# A nanobody against a Cytophagales DUF6970 protein

The starting design is a nanobody that rests all three of its binding loops, CDR1 to CDR3, on a DUF6970 domain-containing protein from Cytophagales.

Target: MRTYLTFIILIGLTSPGCKSDTISKGTPECIVSMINQIKSQDKWSPPAKVFSYSYKGQLVYFIPQRCCDIPSILLDEQCHIVCSPDGGISGGGDGKCTDFFASRREEKLIWQDSR

Starting design: QVQLVESGGGLVQPGGSLRLSCAASGFSSGRFSSYSMGWFRQAPGQGLEAVAAINSIDGNTYYADSVKGRFTISRDNSKNTLYLQMNSLRAEDTAVYYCAAAFLFISTRASDYSYWGQGTLVTVSS

Numbering is sequential along each chain. In CDR3, Phe103, Leu104 and Phe105 cover a hydrophobic target patch formed by Met34, Ile38, Trp44, Ile73, Leu75, Cys79 and Ile81. Binder Arg109 and Asp112 add hydrogen bonds nearby, while Arg31 of CDR1 lies against target His80 and Ile57 of CDR2 against target Ile73. All structures and changes in binding here come from computation, not measurement.

## Round 1: positions 103 and 112

Glycine goes in place of Phe103, which contacts target Met34, Leu75 and Cys79, and arginine in place of Asp112, which hydrogen-bonds to target Gln37 and Ser40. The pair ranks worse than the starting design. No reliable pose emerges; the lost ring or the reversed charge could be responsible.

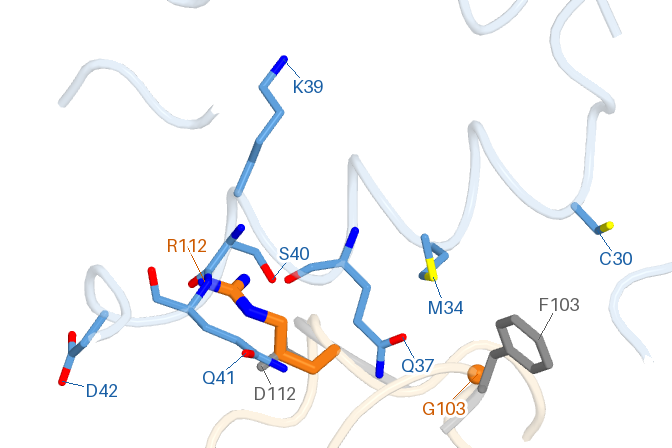
Gly103 and Arg112 overlaid on the earlier pose near target Met34, Gln37 and Ser40, with old side chains gray, new ones orange and target residues blue. Dashes in these pictures mark polar contacts in a single prediction; the text counts only contacts that most of the models share.

## Round 2: positions 58 and 104

Asparagine stands in place of Asp58, which grazes target Asp69 and Pro71, and methionine in place of Leu104, which nestles against target Met34, Leu75 and Ile81. Predicted affinity is lower. The new contacts are uncertain. Flexible methionine may fit less snugly than leucine, though the lost charge could also matter.

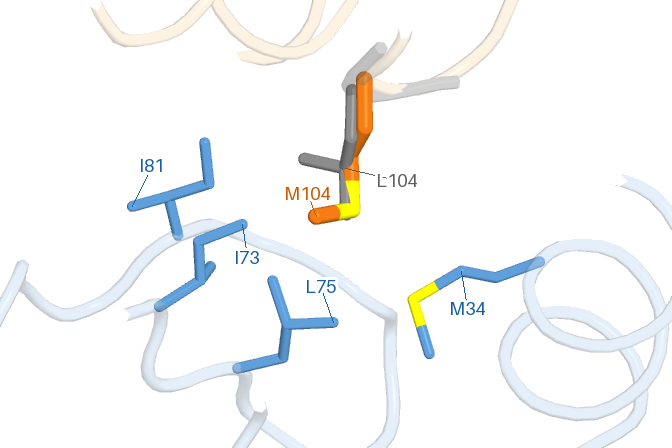
Methionine in place of Leu104, with target Met34, Ile73, Leu75 and Ile81.

## Round 3: position 31

This round puts methionine in place of Arg31, which touches target His80 and hydrogen-bonds to the backbone of target Gln78. The substitution is predicted to strengthen binding and gives a new running best. Met31 lies against target Cys79 and His80, and binder Ser29 gains a backbone hydrogen bond to that histidine. Together these apparently outweigh the bond arginine made.

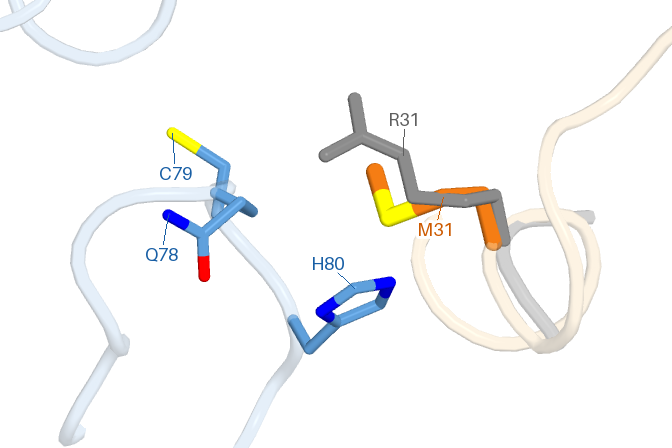
Methionine in place of Arg31, with target Gln78, Cys79 and His80.

## Round 4: positions 102 and 104

Glycine goes in place of Ala102, which brushes target Gln37, and lysine in place of Leu104, which sits on the hydrophobic patch. The variant ranks far worse and has no dependable pose. Burying lysine's charge among nonpolar side chains is probably costly, and glycine may loosen the loop.

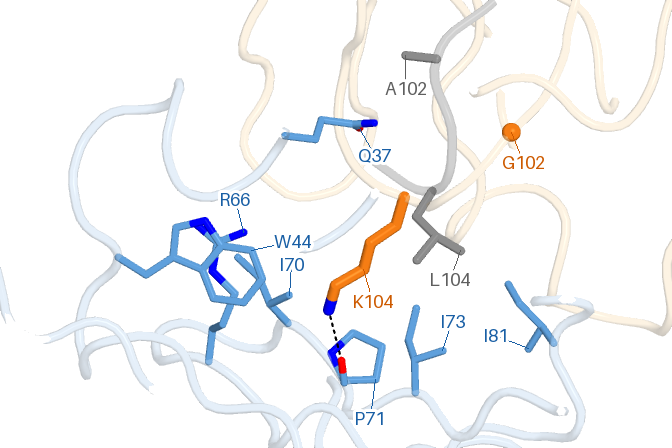
The Lys104 and Gly102 substitutions, with target Gln37, Trp44, Ile73 and Ile81.

## Round 5: positions 31 and 56

Proline appears in place of Met31, the partner of target Cys79 and His80, and glycine in place of Ser56, which skims target Ile81. The combination is computed to be strongly unfavorable. Its placement is unresolved, but proline restricts a backbone and glycine frees it, so either could reshape a loop.

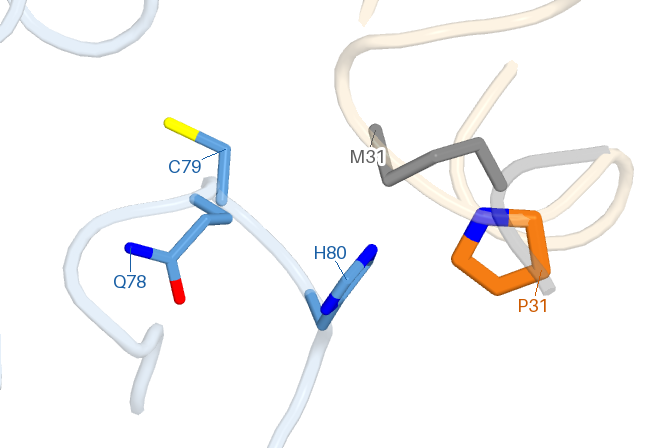
Proline in place of Met31, with target Gln78, Cys79 and His80.

## Round 6: positions 33 and 34

Tyrosine goes in place of Ser33, which just reaches target Ile81, and valine in place of Ser34, which presses against it. Predicted affinity is much lower. Without a trustworthy pose, crowding by the larger side chains is only a plausible explanation.

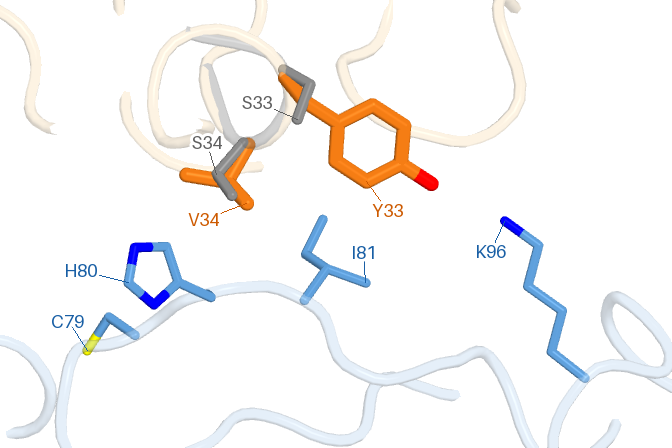
Tyr33 and Val34 overlaid on the earlier pose, with target Cys79, His80 and Ile81.

## Round 7: positions 33 and 105

Isoleucine stands in place of Ser33, at the edge of target Ile81, and methionine in place of Phe105, which contacts target Ile38, Trp44 and Ile73. The variant greatly underperforms in silico and cannot be placed reliably. Methionine may be a poor stand-in for a broad ring, or isoleucine may crowd CDR1.

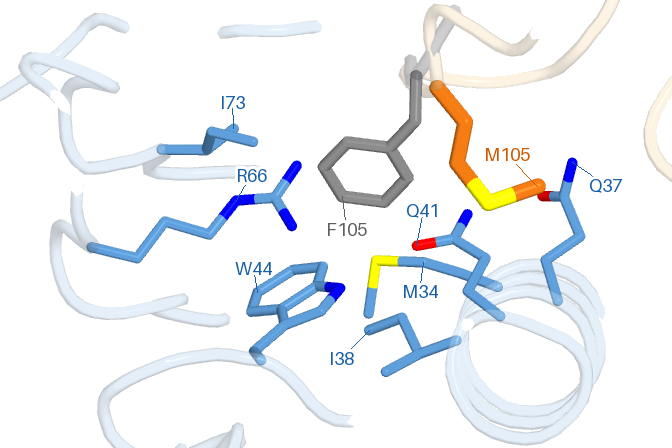
Met105 overlaid on the earlier pose, with target Ile38, Trp44 and Ile73.

## Round 8: positions 34 and 105

Threonine goes in place of Ser34, against target Ile81, and leucine in place of Phe105, against target Ile38, Trp44 and Ile73. The pair is predicted to weaken binding sharply, and its contacts are undetermined. Both substitutions are conservative, suggesting that at least one site depends on exact shape.

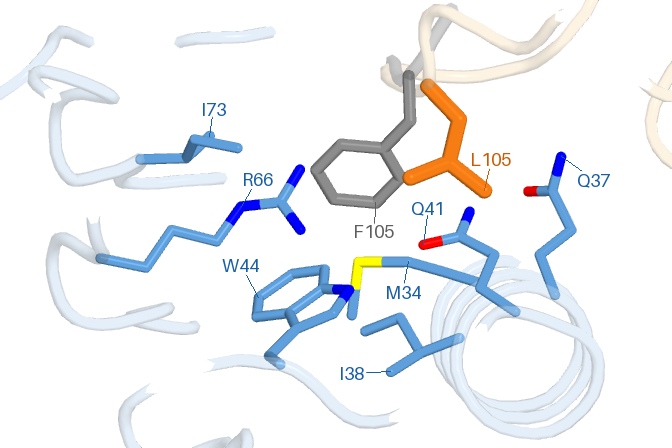
Leu105 overlaid on the earlier pose, with target Ile38, Trp44 and Ile73.

## Round 9: position 104

The sole substitution is valine in place of Leu104, which contacts target Met34, Leu75 and Ile81. It ranks worse. Val104 touches target Ile73 instead, while binder Arg109 gains a salt bridge to target Asp42 and binder Asp112 meets target Gln41. Valine seems too short to fill leucine's site, and the added contacts apparently do not compensate.

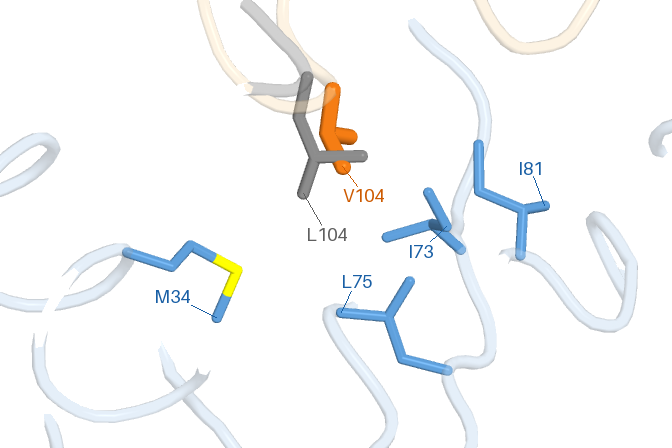
Valine in place of Leu104, with target Met34, Ile73, Leu75 and Ile81.

## Round 10: positions 57 and 102

Threonine goes in place of Ile57, which rests on target Ile73, and serine in place of Ala102, which grazes target Gln37. Predicted affinity is far lower, with no clear pose. Both add a hydroxyl to a nonpolar position, which may carry a desolvation cost.

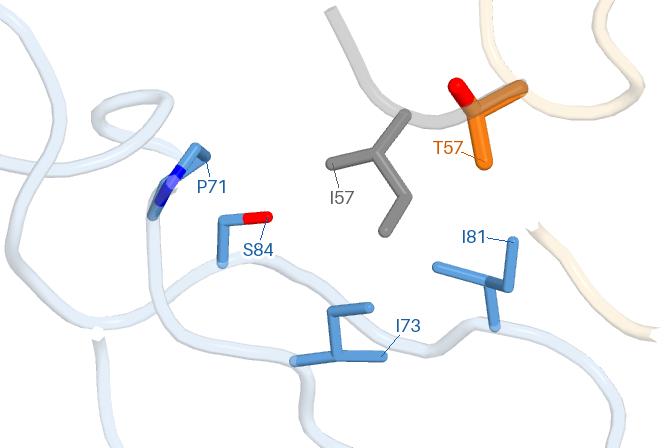
Threonine in place of Ile57, with target Pro71, Ile73 and Ile81.

## Round 11: positions 56 and 57

Alanine stands in place of Ser56, which skims target Ile81, and valine in place of Ile57, the partner of target Ile73. The variant ranks far better and becomes the running best. Both contacts persist, binder Asp58 settles against target Pro71, and binder Phe103 gains a backbone hydrogen bond to target Gln37. Compact nonpolar side chains may let the nanobody seat more closely, although their separate contributions are unknown.

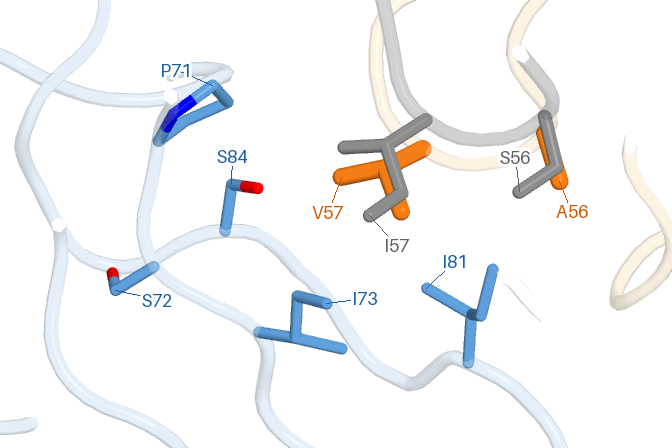
The Ala56 and Val57 substitutions, with target Pro71, Ile73 and Ile81.

## Round 12: position 56

Leucine goes in place of Ala56, which lightly touches target Ile81. This is computed to be highly unfavorable. No reliable pose is available, but the lone substitution suggests that there is room here only for a small side chain.

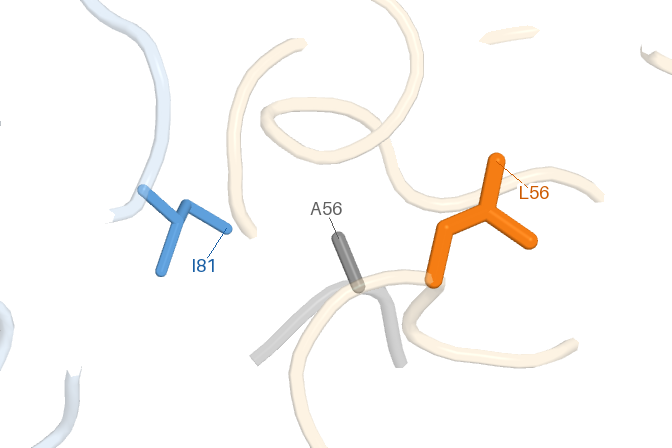
Leu56 overlaid on the earlier pose, with target Ile81.

## Round 13: positions 58 and 103

Methionine appears in place of Asp58, now against target Pro71, and asparagine in place of Phe103, which covers target Met34, Leu75 and Cys79 and bonds through its backbone to Gln37. The pair ranks far worse, with its contacts unresolved. As in round 1, losing the ring is a likely cause, though neither round isolates it.

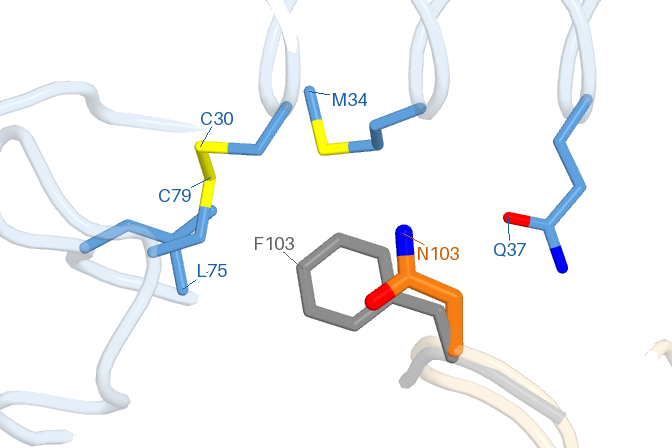
Asn103 overlaid on the earlier pose, with target Met34, Leu75 and Cys79.

## Round 14: positions 33 and 106

Alanine goes in place of Ser33, which brushes target Ile81, and aspartate in place of Ile106, which has no lasting target contact. The variant outperforms the running best in silico and replaces it. Ala33 still only brushes Ile81, Asp106 finds no steady partner, and binder Leu104 and Phe105 lose contact with target Ile73. These contacts do not explain the gain.

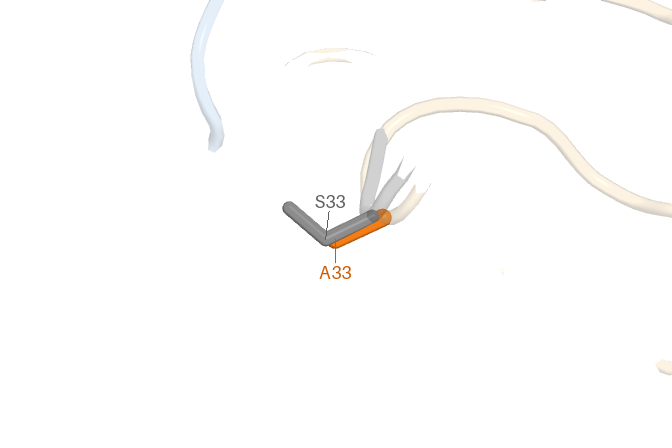
Alanine in place of Ser33, with no target residue near enough to draw.

## Round 15: positions 31 and 109

Glutamate stands in place of Met31, which lies on target Cys79 and His80, and valine in place of Arg109, now only grazing target Ser40. The pair is predicted to weaken binding greatly. Glu31 scarcely reaches target His80 and Val109 has no stable contact, although binder Phe105 regains target Ile73. Losing methionine's packing probably matters, but the Arg109 substitution may contribute.

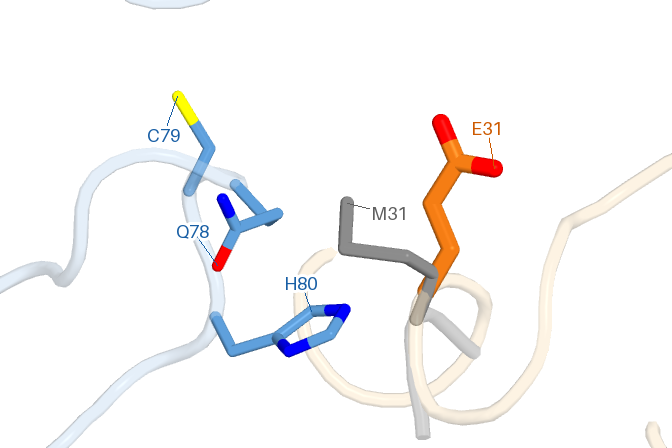
Glutamate in place of Met31, with target Gln78, Cys79 and His80.

## The final design and the target's preferences

The overall best comes from round 14. It carries Met31, Ala33, Ala56, Val57 and Asp106, ranks far better than the start and has a confidently modelled interface.

Final design: QVQLVESGGGLVQPGGSLRLSCAASGFSSGMFASYSMGWFRQAPGQGLEAVAAINAVDGNTYYADSVKGRFTISRDNSKNTLYLQMNSLRAEDTAVYYCAAAFLFDSTRASDYSYWGQGTLVTVSS

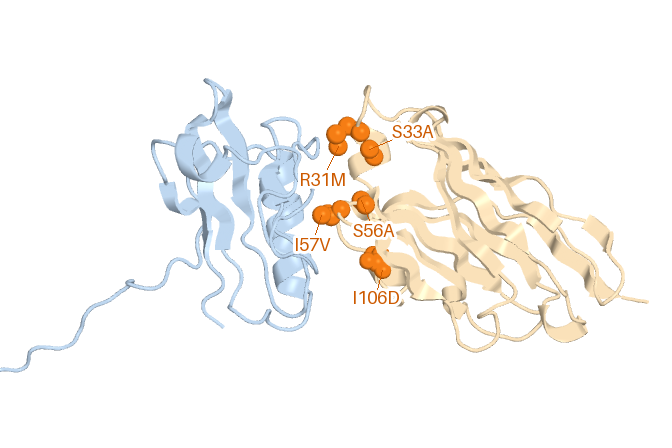
The final complex, with the target pale blue, the binder pale orange and side chains that differ from the start as orange spheres.

The predictions favor a hydrophobic CDR3 centered on target Met34, with binder Phe103 extending to target Cys79, Leu104 to target Leu75 and Ile81, and Phe105 to target Ile38 and Trp44. Every variant that alters this trio ranks worse, though only Leu104 is tested alone.

In CDR1, they favor methionine at 31 against target Cys79 and His80, a small residue at 33, and serine at 34, which hydrogen-bonds to the backbone of target Cys79 and Ile81. In CDR2, they favor alanine at 56 with a compact nonpolar residue at 57 against target Ile73. They argue against bulk at 56 and a shorter side chain at 104. Less directly, from paired substitutions, they also disfavor bulk at 33 and 34, and polar or charged side chains facing the hydrophobic patch.